Side-chain edits to a minibinder against a clan AA aspartic protease

The target is a clan AA aspartic protease from the TACK group.

Target sequence: MGVRVRIRVVLKNGKSLGTVALVNTGFEAPVAQLLLPVKAAEQLGLWPNLPDEAVVEIYDTAGGPTRVYKIPSGAGVSILTEEGESRRVLSDIVISHIEVEALISDKLAEELVLTIEKPGEGLWRFRGEEKERRSEKPEYWM

Starting binder sequence: NAVFSPADPGSFSVTLGEFKKFAKVLKEKALQAARRAFPSDPKPLRDVLEAFRLEREGKYPEAFALFQAVGNMPGAQEKMRAFVAELRRAL

The two are predicted to dock like this:
């Protein structure tokens, strides 16, 4: 169980995608990263036609080591709320075959200024704001 | 263990753009360089040749992943670096 937020992902070429992403406390990359399922990457035009700066990396997961395709500094990411769009944060894009929803790394969550207030109740807020917000329903890319 | 984290921060890496250049420019030279890099190692040599074959078929993510995987094979990393250095000089 975790907190889900609505995000906007904007590529350098201006293509964008709105989706719900899980704030995953176990996604411990050293920099801000957004994991996208292959189907979401397809909609952004990143799969199978990966950009030339892409690299292949091995990530440790609960199911063992897996290959991912990383696009360093691949997109700007912002949170969408009823009041509007948050500050856009530069993030790596990581494309995974094994996930069906977008995942926000710990570092990306920090840069998006997300605070998990009550994870069991799905409550979060922006740091420094008093307004608590509820988790979105998951969106799966199948 | 974390749900997602990089397994090896020092792993061998090339970009897709470099791989495409290697595959496009150097048929005979790339083959000869691969044979020089892996003279007694039939699996790394076979995998490199297969990666180039997949690239020619337009299967870029599969080709690219296979090429990178050779650099992660036990005992192949330094040979792969030497191979890539030779390919970079040939560009």
């Amino acid at each position: 169980m975790g907190v889900r937020v609505r995000i906007r992902v904007v590529l350098k070429n201006g293509k964008s995608l709105g989706t719900v992403a899980l704030v995953n406390t176990g996604f411990e990359a050293p920099v801000a990263q957004l994991l996208l399922p292959v189907k979401a990457a397809e909609q952004l035009g990143l799969w199978p036609n990966l950009p030339d700066e892409a690299v292949v990396e091995i990530y440790d997961t609960a199911g063992g080591p897996t290959r991912v395709y990383k696009i360093p500094s691949g997109a700007g990411v912002s949170i969408l709320t009823e009041e509007g769009e948050s500050r856009r944060v530069l993030s790596d894009i990581v494309i995974s075959h094994i996930e069906v929803e977008a995942l926000i790394s710990d570092k990306l969550a920090e840069e998006l200024v997300l605070t998990i207030e009550k994870p069991g109740e799905g409550l979060w807020r922006f740091r420094g704001e008093e307004k608590e917000r509820r988790s979105e329903k998951p969106e799966y890319w199948m | 263990n974390a749900v997602f984290s990089p397994a090896d921060p020092g792993s061998f890496s090339v970009t897709l753009g470099e791989f495409k250049k290697f595959a496009k420019v150097l048929k005979e030279k790339a083959l000869q360089a691969a044979r020089r890099a892996f003279p007694s190692d039939p699996k790394p040599l076979r995998d490199v040749l297969e990666a180039f074959r997949l690239e020619r078929e337009g299967k870029y993510p599969e080709a690219f992943a296979l090429f990178q995987a050779v650099g992660n094979m036990p005992g192949a990393q330094e040979k792969m670096r030497a191979f890539v250095a030779e390919l970079r000089r040939a560009l």

All structures and binding changes described here are computational predictions, not measurements.

Following Lys20Pro, the binder is predicted to bind the target far more weakly. In the parent, meaning the best design so far, Lys20 sits in helix 1 and forms a salt bridge with target Asp52. Proline removes the charge and tends to disrupt helices, and either effect could explain why the variant cannot be placed reliably on the target.

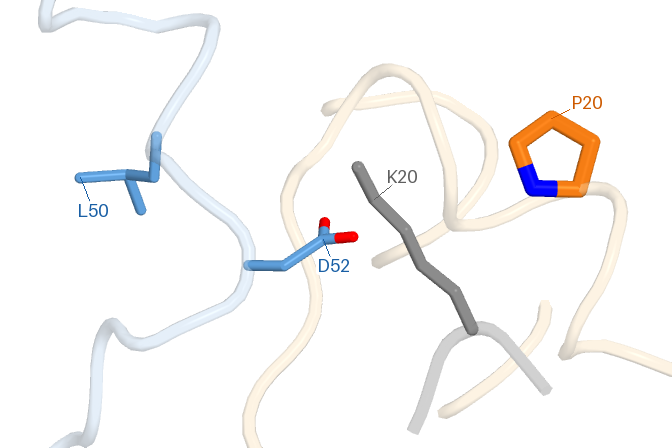
Binder edit Lys20Pro, overlaid on the parent's pose near target Leu50 and Asp52, with the old side chain gray, the new one orange and target residues blue. In every panel, a dashed line is a polar contact in that particular model; the text counts only contacts that most of the models share.

Introducing Lys20Arg is expected to leave binding about the same. Arginine keeps the salt bridge to target Asp52, suggesting that either long, positive side chain serves here. The parent keeps lysine.

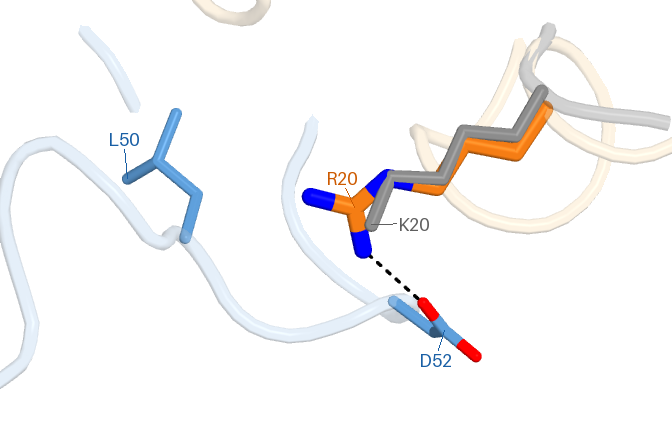
Binder edit Lys20Arg beside target Leu50 and Asp52.

The computed outcome for Phe4Asn with Thr15His is a large loss against the parent. Binder Phe4, in strand 1, lies against target Phe27, Leu35, Tyr59 and their neighbors, while its backbone hydrogen-bonds to Gly26 and Glu28. Binder loop residue Thr15 rests on target Glu53. A small polar asparagine plausibly suits the phenylalanine's largely hydrophobic site poorly, but the variant has no dependable bound structure and the edits cannot be separated.

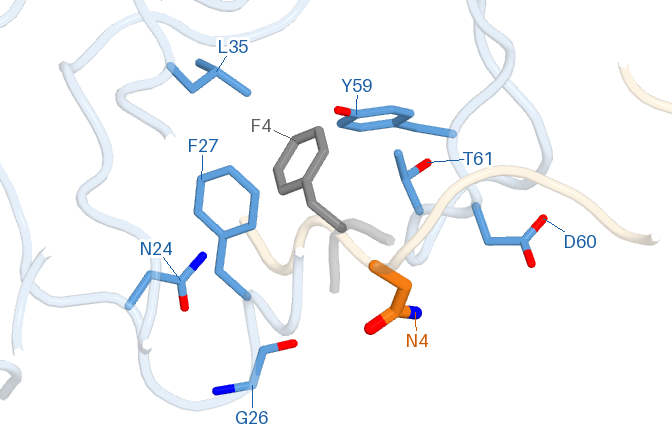
Binder edit Phe4Asn among target Phe27, Leu35, Tyr59 and Thr61.

After Val3Tyr and Lys20His, predicted binding is far worse than the parent's. Binder loop residue Val3 only grazes target Gly26 and Asp60 to Ala62. Tyrosine adds bulk there, and the mostly neutral histidine probably gives up the salt bridge to target Asp52. With the variant's placement uncertain, either could be responsible.

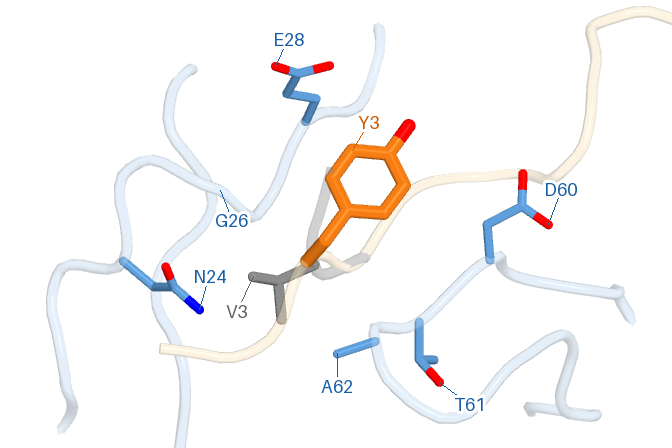
Binder edit Val3Tyr near target Gly26, Asp60, Thr61 and Ala62.

The Pro61Asp variant is modelled as a weaker binder. Binder Pro61, in helix 4, nestles against target Trp47, Pro48, Leu50 and Tyr69, and its backbone hydrogen-bonds to that tyrosine. No clear binding mode emerges with aspartate, whose charge is probably costly to bury in this nonpolar patch.

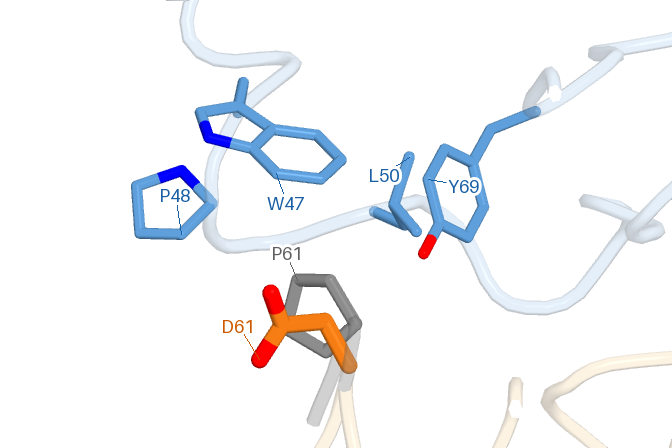
Binder edit Pro61Asp with target Trp47, Pro48, Leu50 and Tyr69.

The form carrying Val14Thr and Gly17Ser is predicted to grip the target far less tightly. Binder loop residue Val14 brushes target Ala54 and Val55, while Gly17 in helix 1 bonds backbone to backbone with target Asp52. A side chain at 17 might hinder that close approach, but the variant's interface is unresolved and the threonine may also contribute.

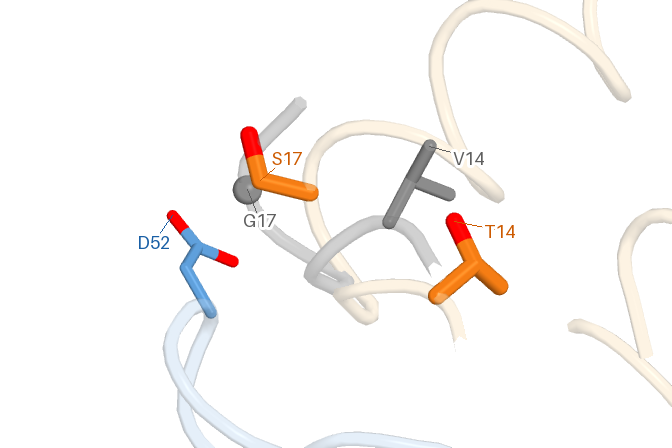
Binder edits Val14Thr and Gly17Ser near target Asp52.

Following Ala2Gln and Gln68Arg, the binder is expected to bind more weakly. Its loop residue Ala2 makes only glancing contact with target Gly26, and its Gln68 in helix 4 leans on target Val56. Both replacements are larger, and arginine brings charge toward a hydrophobic residue, but without a trustworthy complex the cause stays open.

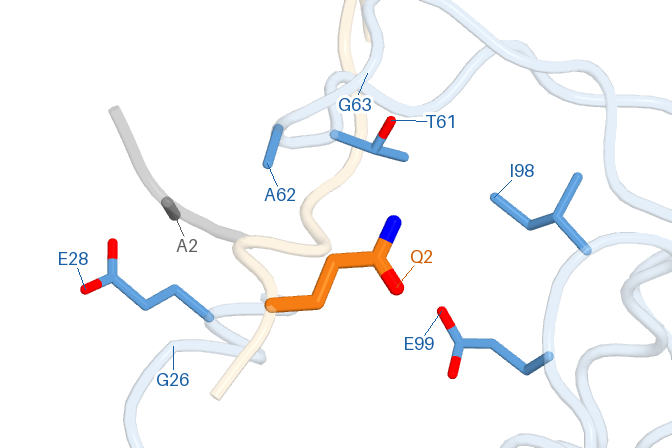
Binder edit Ala2Gln, overlaid on the parent's pose near target Gly26, Glu28 and Thr61.

Introducing Ala2Ser raises predicted binding. Where alanine merely skims target Gly26, the backbone of binder Ser2 hydrogen-bonds to target Asn24. Because the bond uses the main chain, serine may help by favoring a different conformation of the binder's N-terminus. This variant becomes the parent.

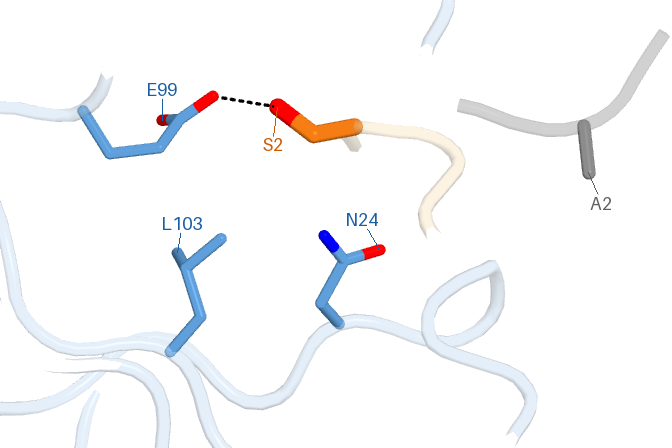
Binder edit Ala2Ser near target Asn24, Glu99 and Leu103, with the earlier binder overlaid on the variant's pose.

For Ser5Val, the computed outcome is essentially no change. Binder residue 5, in strand 1, loses its packing against target Glu28 but keeps its main-chain hydrogen bond with target Asp60. The backbone pairing seems to matter more than the side chain, and serine stays.

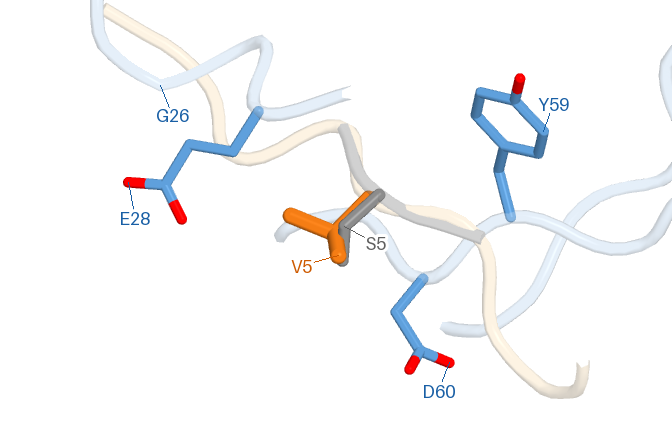
Binder edit Ser5Val beside target Glu28, Tyr59 and Asp60.

Modelled binding after Thr15Asp is far worse than the parent's. Binder Thr15 now lightly touches the target stretch from Asp52 to Val55. The variant settles into no reliable position, but repulsion from target Asp52 and Glu53 is a reasonable explanation. Even a lightly engaged residue may be sensitive to nearby charge.

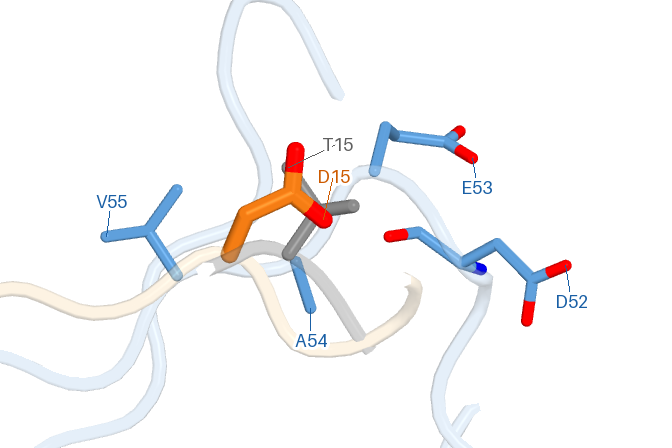
Binder edit Thr15Asp alongside target Asp52, Glu53, Ala54 and Val55.

The Tyr60Leu variant is modelled as a stronger binder. Neither tyrosine nor leucine at this position in the binder's helix 4 touches the target consistently, so the contacts do not explain the gain. Leu60 is carried forward with Ser2.

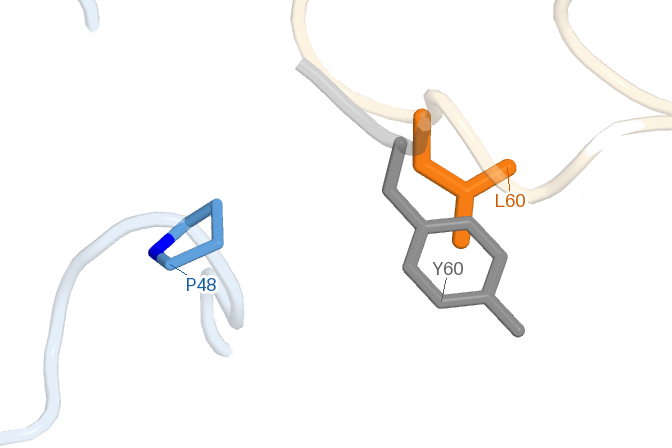
Binder edit Tyr60Leu, shown with target Pro48.

The form with Leu16Phe and Gln68Ser is predicted to grip the target more tightly. Binder Phe16, in helix 1, preserves leucine's packing on target Leu50 and Asp52 and its backbone bonds to Asp52 and Ala54. Binder Ser68 still meets target Val56. Elsewhere, binder Phe64 gains contact with target Leu50 and Tyr69, and binder Pro6 with target Pro30. The pair may seat the binder more snugly on this hydrophobic surface, although neither edit can be credited alone. Both join the parent.

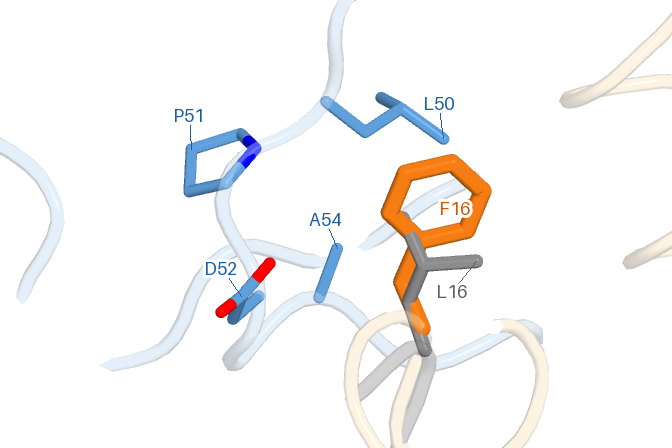
Binder edit Leu16Phe next to target Leu50, Pro51, Asp52 and Ala54.

Following Phe4Glu, the binder is predicted to bind more weakly. Packing against target Phe27, Leu35, Tyr59 and Thr61 disappears, and the backbone bonds to Gly26 and Glu28 give way to bonding with target Asp60. The glutamate also sits near the negative charges of target Glu28 and Asp60. These costs apparently outweigh a new hydrogen bond from binder Thr15 to the backbone of target Asp52.

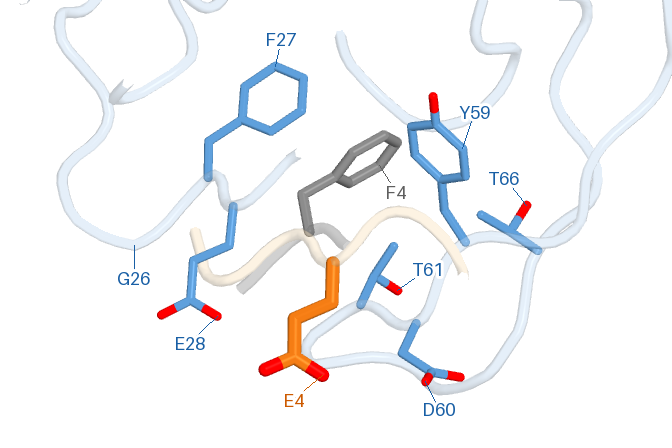
Binder edit Phe4Glu among target Phe27, Glu28, Tyr59 and Asp60.

Introducing the reversion Leu60Tyr leaves computed binding about the same. The restored tyrosine just reaches target Pro48 and Asn49. Leucine's earlier advantage is not evident here, so it may depend on the rest of the sequence. The parent retains Leu60.

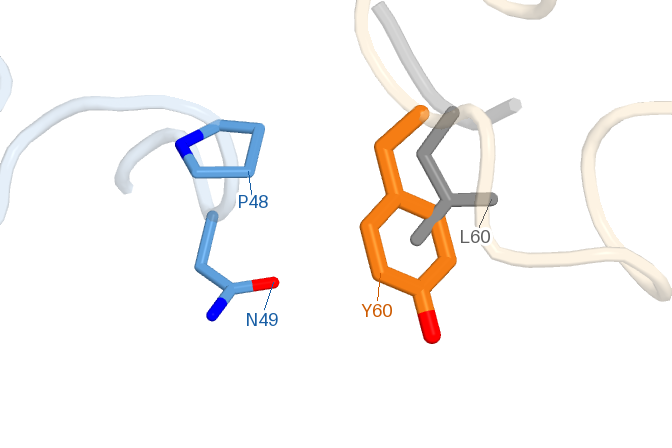
Binder edit Leu60Tyr near target Pro48 and Asn49.

The predicted outcome for Glu62Ser is neither a clear gain nor a clear loss. Both residues, in the binder's helix 4, make only marginal contact with target Tyr69, suggesting that this side chain contributes little. Glutamate is kept.

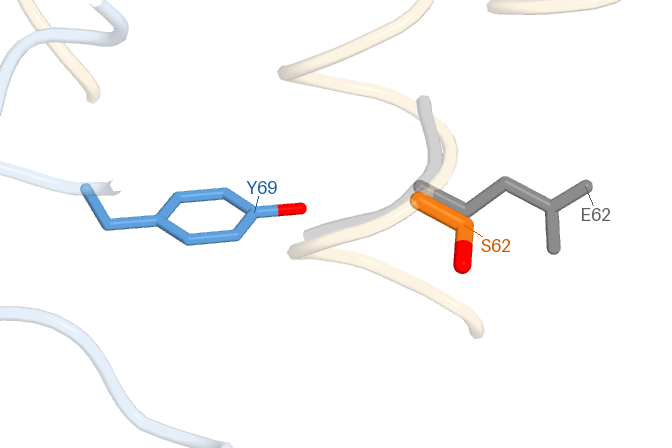
Binder edit Glu62Ser beside target Tyr69.

After Val3Tyr and Val14Lys, expected binding is far worse than the parent's. Binder Val3 now shares a backbone hydrogen bond with target Ala62, and binder Val14 lies at the fringe of target Ala54 and Val55. The variant yields no convincing complex. Every variant altering either valine fares much worse, but neither is edited alone, so their individual importance is uncertain.

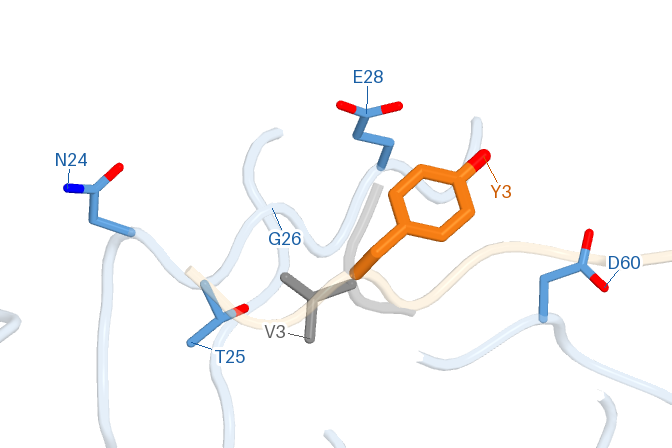
Binder edit Val3Tyr near target Asn24, Gly26, Glu28 and Asp60.

The variant combining Phe4Glu and Leu60Tyr is modelled as binding about as well as the parent. Binder Glu4 again gives up the aromatic packing and bonds to the backbone of target Asp60, close to its like charge, while binder Tyr60 grazes target Pro48 and Asn49. Binder Pro6 and Ala7 also lose their packing on target Pro30 and Ile58, respectively. These contacts do not explain why the pair is tolerated when Phe4Glu alone is not. The parent is unchanged.

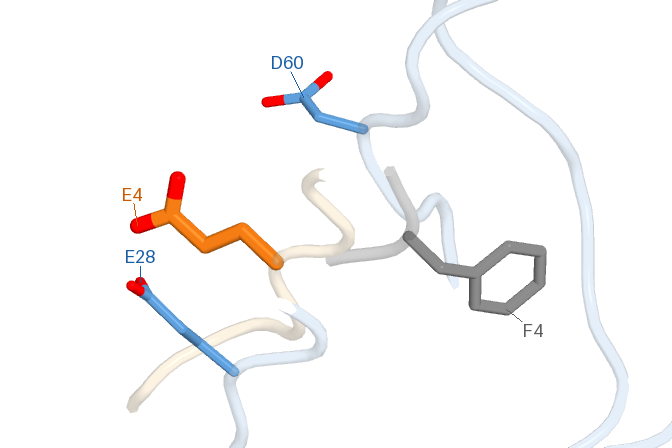
Binder edit Phe4Glu near target Glu28 and Asp60, with the earlier binder overlaid on the variant's pose.

The form bearing Phe4Leu and Gly17Glu is computed to hold the target less tightly. Binder Leu4 keeps the backbone bonds and contact with target Phe27 and Tyr59 but loses Leu35 and Thr61. Binder Glu17 keeps its backbone bond to target Asp52 and now presses against that residue, bringing like charges together. Reduced packing, repulsion or both could account for the loss, despite added contact between binder Ser5 and target Glu28.

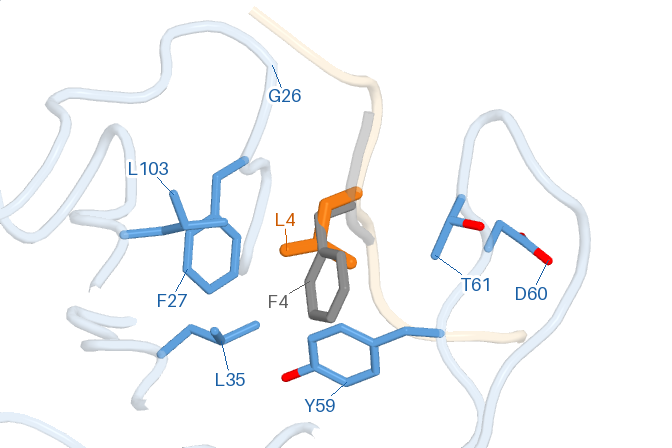
Binder edit Phe4Leu among target Phe27, Leu35, Tyr59 and Thr61.

Following Ala7Gly and Phe16Met, the binder is predicted to bind more weakly. Its loop residue 7 retains the backbone bond to target Ile58 but, lacking a methyl group, no longer packs there. Binder Met16 keeps phenylalanine's contacts, while binder Phe64 loses target Leu50 and binder Thr15 gains a hydrogen bond to the backbone of target Asp52. Thinner hydrophobic packing is a plausible cause, though it cannot be assigned to one edit. Neither is kept.

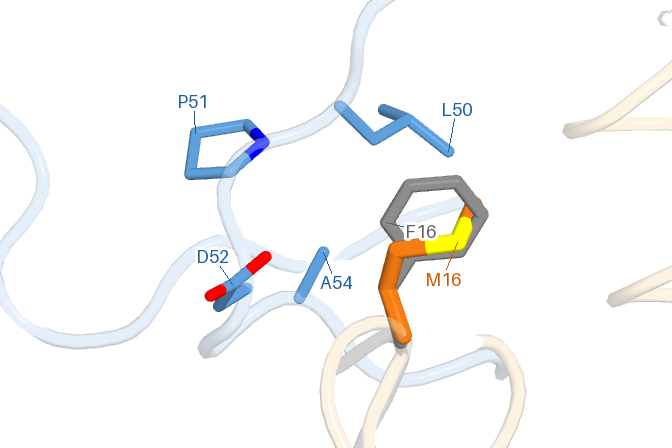
Binder edit Phe16Met next to target Leu50, Pro51, Asp52 and Ala54.

The best design overall carries Ala2Ser, Leu16Phe, Tyr60Leu and Gln68Ser. Its predicted binding is far better than that of the starting design, and its interface is modelled with confidence.

Final binder sequence: NSVFSPADPGSFSVTFGEFKKFAKVLKEKALQAARRAFPSDPKPLRDVLEAFRLEREGKLPEAFALFSAVGNMPGAQEKMRAFVAELRRAL

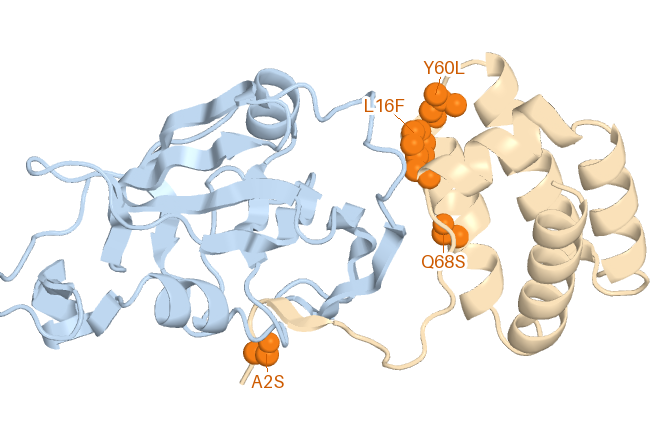
The final complex, with the target pale blue, the binder pale orange and side chains that differ from the start as orange spheres.

The predictions favor a binder that combines backbone pairing with hydrophobic packing. Binder residues 3 to 7 hydrogen-bond to the target main chain at Gly26, Glu28, Ile58, Asp60 and Ala62. Within that stretch, phenylalanine at 4 gives the fullest packing against target Phe27, Leu35, Tyr59 and Thr61, while position 5 accepts serine or valine. Serine is favored at binder position 2, although its bond to target Asn24 is not among the final contacts.

Around target Leu50 and Asp52, the favored binder has a large hydrophobic residue at 16, glycine at 17, and lysine or arginine at 20. Phenylalanine at 16 with serine at 68 is the best pairing tried. In helix 4, binder Pro61, Phe64 and Ala65 supply nonpolar cover for the target surface that includes Trp47, Leu50, Val56 and Tyr69, whereas binder positions 60 and 62 are more permissive.

The predictions disfavor aspartate at binder positions 15 and 61 and proline at 20. Glutamate at 4 is also disfavored alone, though tolerated alongside binder Tyr60. Replacing binder Val3, Ala7, Val14 or Gly17 looks risky, but that evidence comes only from paired edits.